Side-chain edits in a minibinder against Pediococcus PduM

A phenylalanine at the end of a helix marked the site on the target, the propanediol utilization protein PduM from Pediococcus, where a 72-residue minibinder was modelled. Every structure and binding outcome described here came from computational prediction, not measurement.

Target sequence: MDSIVSQVIEILKRRKQQSKDLTYQNSAISPDKQIFITNGNINLRNVSIQLVSELYALRRDNDWIDWILYGIDFETKFNFYIGSQTLNFIPMKMITDWPVNFIVNQSSPVFAFYHSLITRRDIAAIPDQSTVVVTSQQRLTEEAQEISVLKNLKFHVRTDENCIWQR

Starting binder: PSAKVRADLQFQPRLIYKIFVEQQKMTKSRELKREGIREFKRMYREMRRIMRERYGNVDEQFEDPDPLDDLL

Co-folded model of the target and the binder:
């Protein structure tokens, strides 16, 4: 009984600790789906605005989108490395709800929040040196502002024009 | 996954099933596939029995292993 459970836990634990570093190239063939058997984490670099847009639209006729969605179904954690210009175009709902992570400027994880008032608790829960995407209609409490300075957070303000996010 | 499955079951029965299916696609020998499927079915049913005994009804978290013979 414990041996079977332990073997399964070890297989999944090993996979969860393994990462594959890849670079997106629009003209390249998508990677083999079998990498998701042994790798629970994918670091995908050079992610473009077009790739994000097609992923949000679930355009599986693009081989890269089909490959990403297959990995999500395998509960693979995707870390998409983006440039700062891409922050203007990621749907806010994709940042908050999708089982993917965005990393801006090589190292800064991207977060967003649903509610109009962002609290100290919200900010305390995210890593130091994160980038927080906000709309012009969102505000931080004084306590949230103070801890944001201590955590060296960056704030990126954008319009809601391309966002389907509702309060 | 359902809200119940978001609580991390370290065991993850659906994930291990999907991994097994993909591993069988890589196996070229029909004899090795047959033996692997037989052993996986035993293990998978035993896992379900253990989980049911420990936590009650968990059947919604498991795939049906009977169709695995279609991989042969």
């Amino acid at each position: 009984m414990d041996s079977i459970v332990s073997q399964v836990i070890e297989i999944l634990k090993r996979r969860k600790q393994q990462s594959k570093d890849l670079t997106y190239q629009n003209s390249a063939i998508s990677p083999d789906k079998q990498i998701f058997i042994t790798n629970g984490n994918i670091n995908l670099r050079n992610v473009s605005i077009q790739l994000v847009s097609e992923l949000y639209a679930l355009r599986r006729d693009n081989d890269w989108i089909d490959w990403i969605l297959y990995g999500i179904d395998f509960e693979t954690k995707f870390n998409f490395y983006i440039g700062s210009q891409t922050l203007n175009f990621i749907p806010m709902k994709m940042i908050t709800d999708w089982p993917v992570n965005f990393i801006v400027n090589q190292s800064s994880p991207v977060f967003a929040f649903y509610h109009s008032l962002i609290t100290r608790r919200d900010i305390a829960a995210i890593p130091d040196q994160s980038t927080v995407v906000v709309t012009s209609q969102q505000r931080l409490t004084e306590e949230a502002q103070e801890i944001s300075v201590l955590k060296n957070l960056k704030f990126h303000v954008r319009t809601d024009e391309n966002c389907i996010w509702q309060r | 996954p359902s809200a119940k499955v978001r609580a991390d079951l370290q065991f993850q029965p659906r994930l291990i099933y999907k991994i097994f299916v993909e591993q069988q696609k890589m196996t070229k020998s029909r004899e090795l596939k047959r033996e692997g499927i037989r052993e996986f079915k035993r293990m998978y049913r035993e896992m379900r029995r253990i989980m049911r005994e420990r936590y009650g009804n968990v059947d919604e978290q498991f795939e049906d292993p009977d169709p695995l013979d279609d991989l042969l």

That phenylalanine, target F74, met L15, K18, I19 and E22 of the binder's second helix. Binder L15 also lay against target L12, and binder Q12 hydrogen-bonded to target E75. Each step was made on the current lead, initially the starting design, and compared with it. Edits were carried forward only when predicted binding improved.

Step 1, I16V in binder helix 2, left predicted binding essentially unchanged. The isoleucine had only grazed target V8 and L12. Valine is a carbon shorter, but the variant could not be placed reliably, so its contacts were unknown.

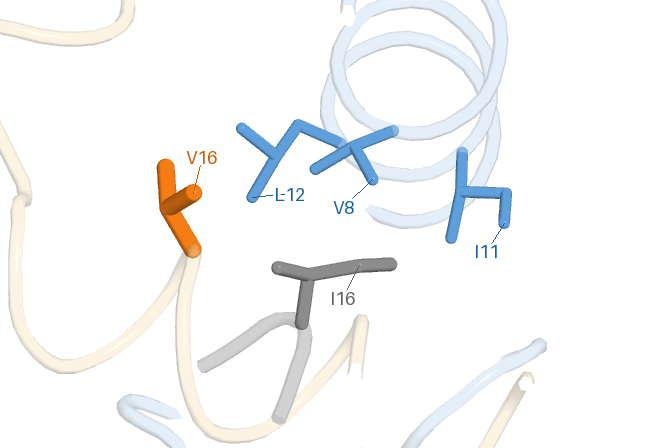
Binder edit I16V, with the old side chain in gray, the new one in orange and target V8, I11 and L12 in blue. These views use one predicted model apiece and draw its polar contacts as dashes; the text goes by what most predictions agree on, which may be fewer bonds.

In step 2, M43L in helix 3 was predicted neither to improve nor to impair binding. The methionine had made no consistent contact with the target, which may explain the tolerance, although the variant's pose was uncertain.

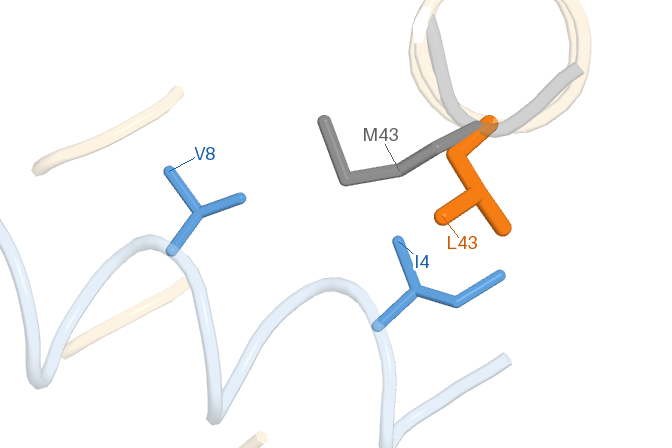
M43L near target I4 and V8, with the variant laid onto the earlier pose.

With D8E in helix 1, step 3 kept predicted affinity about level. The aspartate had no regular partner on the target, and glutamate lengthened the side chain while keeping its charge. No dependable pose emerged.

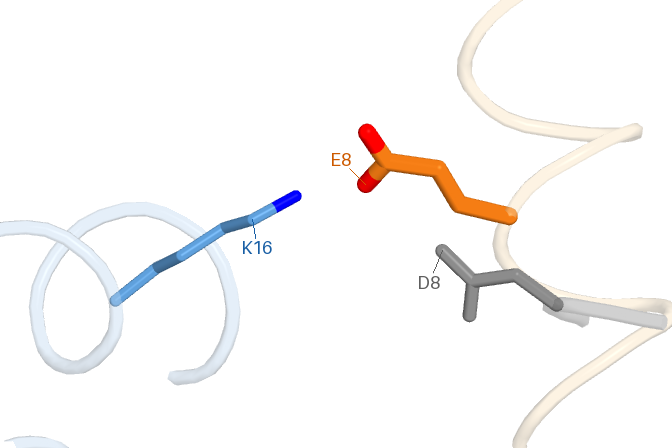
D8E beside target K16.

Step 4 paired E22D in helix 2 with E53K in helix 3, and predicted binding was reduced. Binder E22 had rested on target I37 and F74 and hydrogen-bonded to Y70, whereas E53 lay outside the interface. A shorter aspartate might have failed to reach those partners, but the pose was unresolved and the charge reversal could also have mattered.

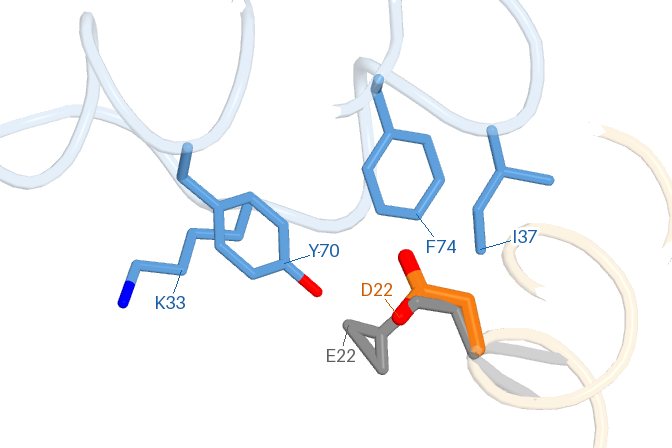
E22D among target K33, I37, Y70 and F74, with the variant laid onto the earlier pose.

Step 5 combined K18H in helix 2 with I50Y in helix 3 and was comparable by the score. Histidine kept the lysine's contact with target F74 but lost its salt bridge and backbone hydrogen bond to D73, while position 50 remained unengaged. As the pose shifted, binder E22 left target Y70 and F74 for a hydrogen bond to Q34, and binder Q12 and R14 settled against target E75 and F74, respectively. These gains may have offset the losses.

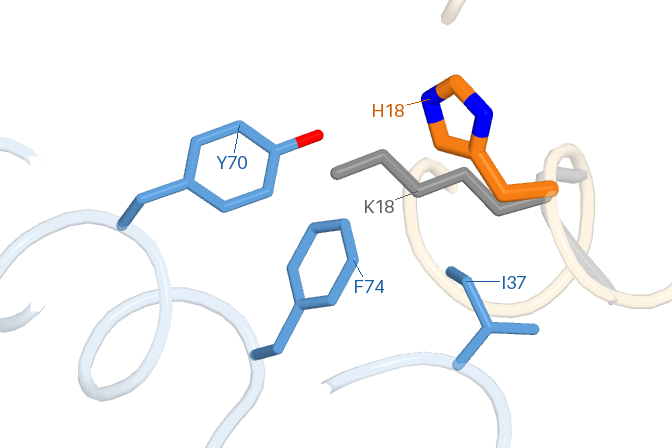
K18H near target I37, Y70 and F74, with the old binder laid onto the new pose.

In step 6, F11A in the loop before helix 2 and E46I in helix 3 were together predicted to impair binding. Binder F11 had only brushed target L12, and E46 had no lasting contact. With no trustworthy pose for the variant, the contacts did not explain the loss.

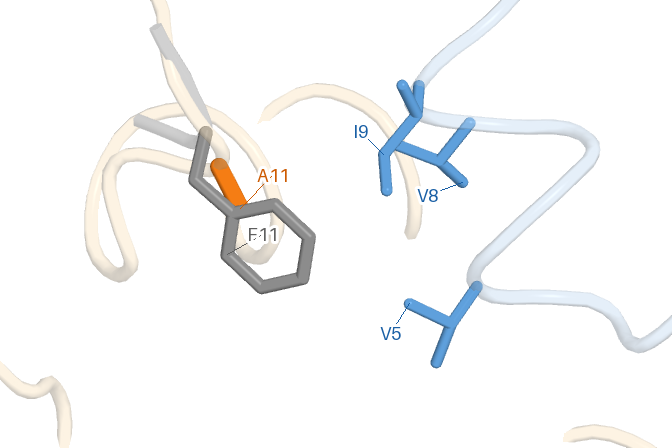
F11A with target V5, V8 and I9.

The step 7 variant, carrying L15Y and K18H in helix 2, was expected to be a weaker binder. Binder L15 had sat against target L12 and F74, and K18 against target D73 and F74. Since K18H had been tolerated in step 5, the larger, more polar tyrosine was the likelier cause, though it was not tested alone and the new pose was uncertain.

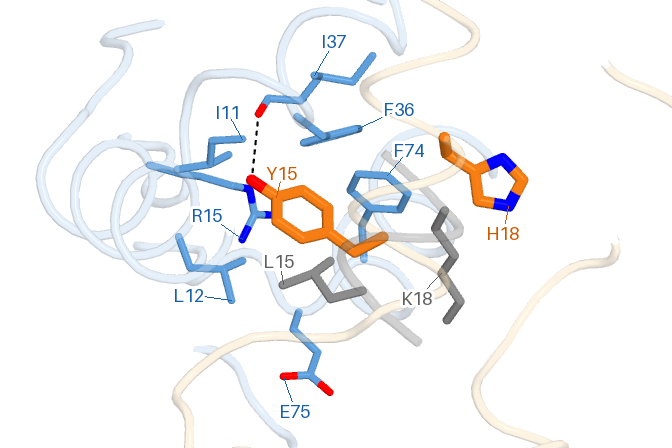
L15Y and K18H amid target residues including L12, R15, I37 and F74.

Predicted binding was unchanged in step 8 by F11D in the loop and R54K in helix 3. Binder F11 had been marginal to the interface and R54 outside it, and the variant had no reliable placement. Tolerance of aspartate suggested that losing the aromatic ring did not by itself account for step 6.

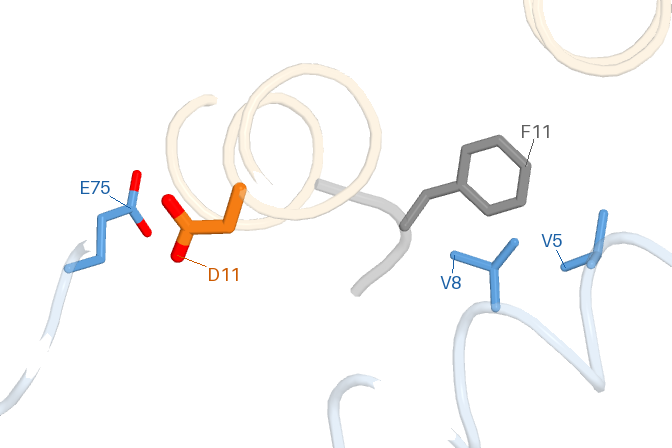
F11D near target V5, V8 and E75, with the variant laid onto the earlier pose.

Step 9 joined I16V with Q23M, both in helix 2, and predicted affinity increased. Binder Q23 had scarcely reached target I37, whereas in a shifted pose M23 lay along I4, Q7, V8 and I11 of the target's first helix. Binder V16 now pressed on target L12, F11 on target L12 and K13, and Q12 on target E75. A flexible, nonpolar methionine suits that largely hydrophobic helix face. Because I16V alone had been neutral, Q23M appeared responsible, by itself or together with the valine. Both edits entered the current lead.

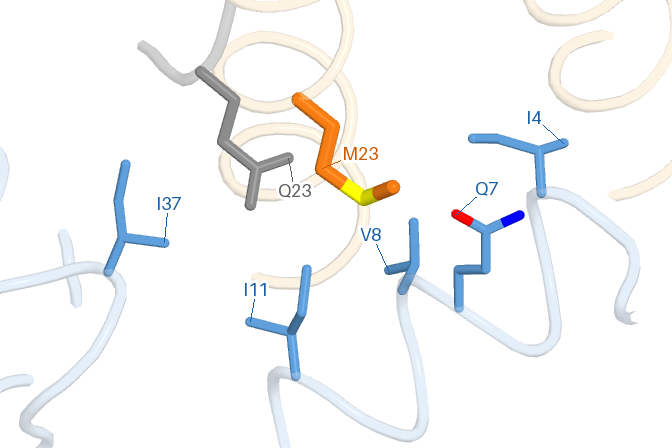
Q23M with target I4, Q7, V8, I11 and I37.

In step 10, F11M in the loop and E22L in helix 2 sharply reduced predicted binding. Binder F11 had covered target I9, L12 and K13, and E22 had contacted target I37, Y70 and F74. Leucine cannot hydrogen-bond to Y70 as glutamate did, and methionine lacks the ring's broad face. Either could have contributed, and the variant's pose was undetermined.

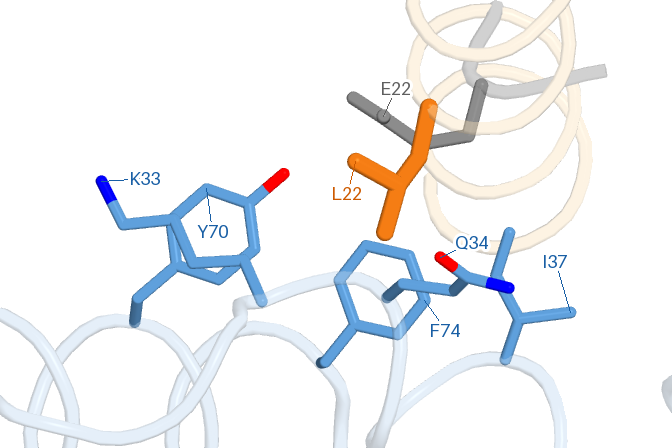
E22L among target K33, Q34, I37, Y70 and F74.

Step 11, L32V in helix 3, made no appreciable difference to predicted affinity. Neither side chain touched the target consistently, so the smaller one presumably had little to disturb.

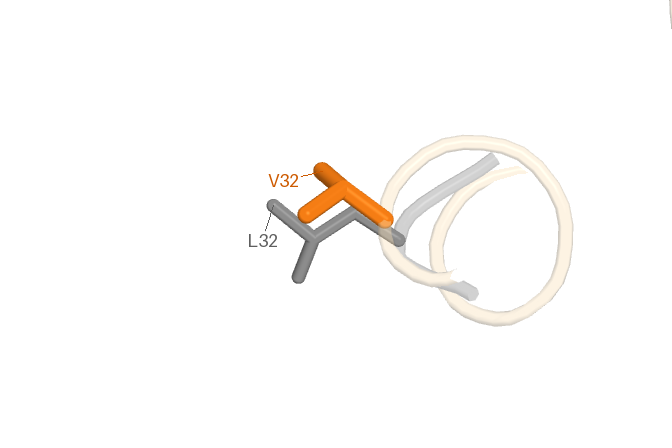
L32V, with no target residue close enough to be drawn.

Step 12 introduced D8L in helix 1, which was predicted to improve binding greatly. Where the aspartate had lacked a partner, leucine packed against target I9. Binder K4 and A7 also closed onto I9, and binder L15 reached target R15. Contacts lapsed from binder M23 and E39 to target I4, and from binder M43 to target V5. Given that glutamate had not helped earlier, replacing the charge with a hydrophobic group probably let helix 1 settle on the isoleucine. This variant became the current lead.

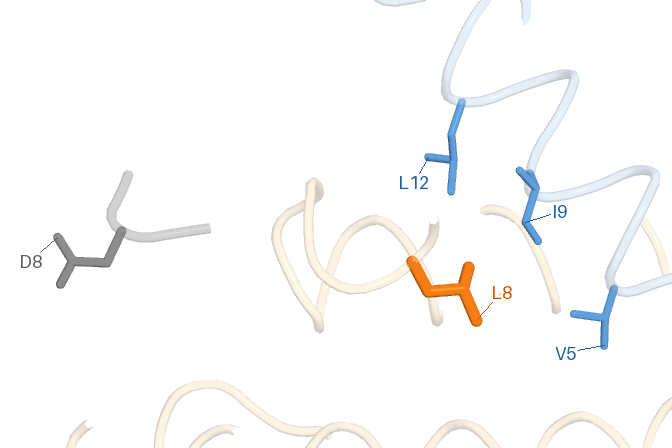
D8L near target V5, I9 and L12, with the old binder laid onto the new pose.

The step 13 variant, with Q12S in the loop and M43L in helix 3, was superior by the score. Serine hydrogen-bonded to target E75, against which the glutamine had by then merely rested. Leucine packed against target V5, which the methionine had only skimmed, while binder L15 lost contact with target E75. M43L had been neutral in step 2, but in a different background, so the credit could not be divided. Both edits were carried forward.

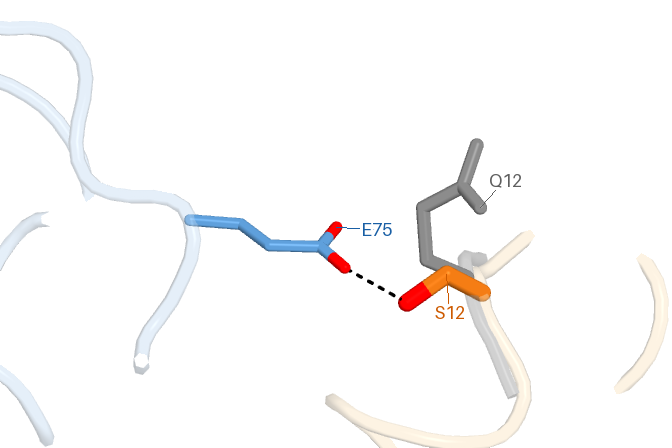
Q12S beside target E75.

Step 14 made M23Q in helix 2 and R38E in helix 3, and predicted binding held steady. The restored glutamine kept methionine's contacts with target Q7, V8 and I11, reached I4 and hydrogen-bonded to Q7. Position 38 stayed clear of the interface with either charge.

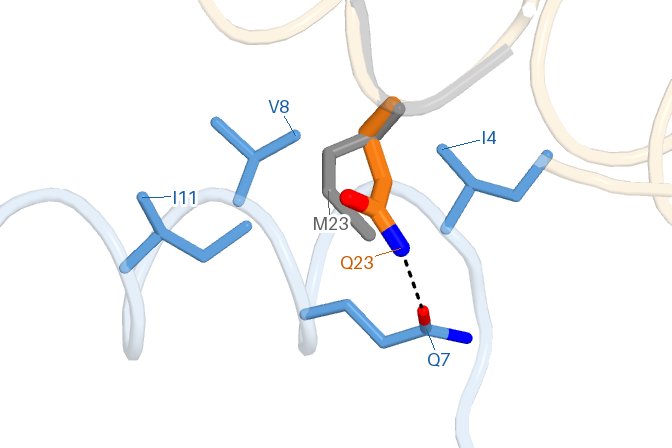
M23Q with target I4, Q7, V8 and I11.

In step 15, M23R in helix 2 was about equal to the current lead by the score. Arginine still lay against target V8 and I11 and exchanged packing on Q7 for a hydrogen bond. Its aliphatic stem apparently stood in for methionine.

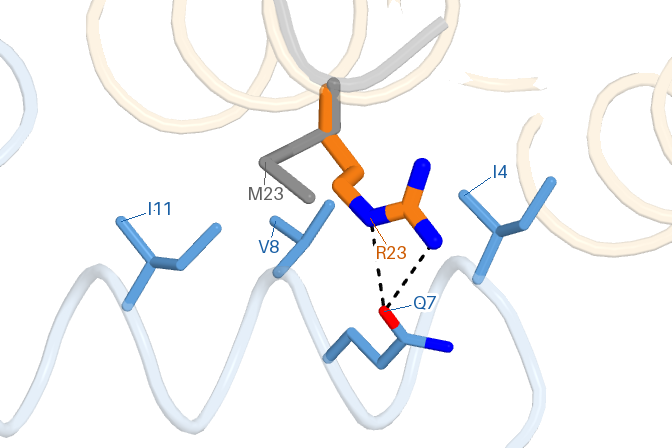
M23R with target I4, Q7, V8 and I11.

Step 16 brought F11Y in the loop and F20N in helix 2, with little change in predicted affinity. Tyrosine retained target L12 but lost K13. Binder F20 had covered target I4, V5 and V8, whereas asparagine only grazed I4 and V8. A new contact from binder Q24 to target I4 may have partly compensated.

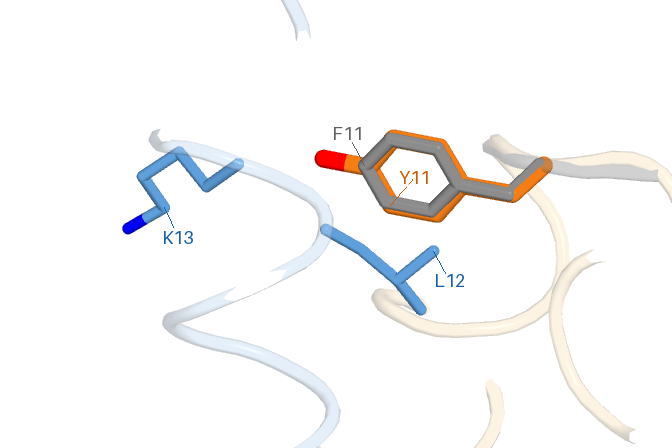
F11Y beside target L12 and K13.

Step 17 tested M23Q alone, and predicted binding was unchanged. Glutamine again preserved the packing on target Q7, V8 and I11, adding I4 and a hydrogen bond to Q7. Whatever methionine had contributed in step 9 was evidently dispensable here, perhaps because the later edits held the pose.

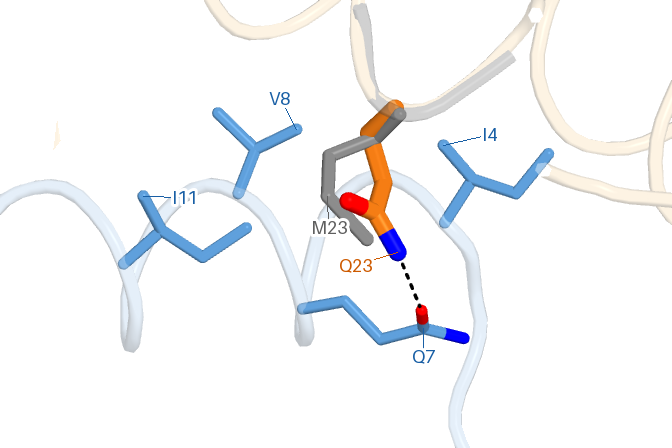
M23Q alongside target I4, Q7, V8 and I11.

The best design overall was that of step 13, carrying D8L, Q12S, I16V, Q23M and M43L. It was expected to be a far stronger binder than the start, and its interface was modelled with confidence.

Final binder: PSAKVRALLQFSPRLVYKIFVEMQKMTKSRELKREGIREFKRLYREMRRIMRERYGNVDEQFEDPDPLDDLL

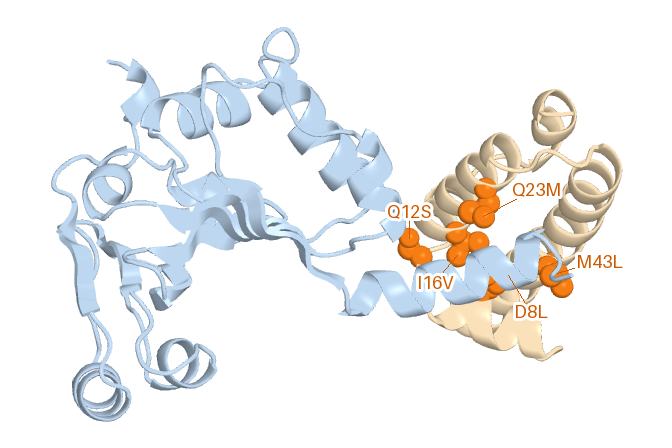
The whole final complex, with the target pale blue, the binder pale orange and side chains that differ from the start as orange spheres.

The predictions favored a binder that covered the hydrophobic face of the target's first helix as well as the patch around F74. The clearest preference was for leucine over an acidic residue at binder position 8, against target I9. Nonpolar binder L15 and I19 bridged target L12 and F74, F11 lay on target L12 and K13, and F20, F40 and L43 gathered around target V5. Serine at position 12, hydrogen-bonded to target E75, was favored jointly with L43. In the later designs, position 23 accepted methionine, glutamine or arginine, all long enough to lie across target V8 and I11, and F11Y with F20N was tolerated.

Although the evidence came from paired edits, the predictions also favored keeping leucine at binder position 15 and glutamate at 22, both beside target F74, and avoiding tyrosine at the former and aspartate or leucine at the latter.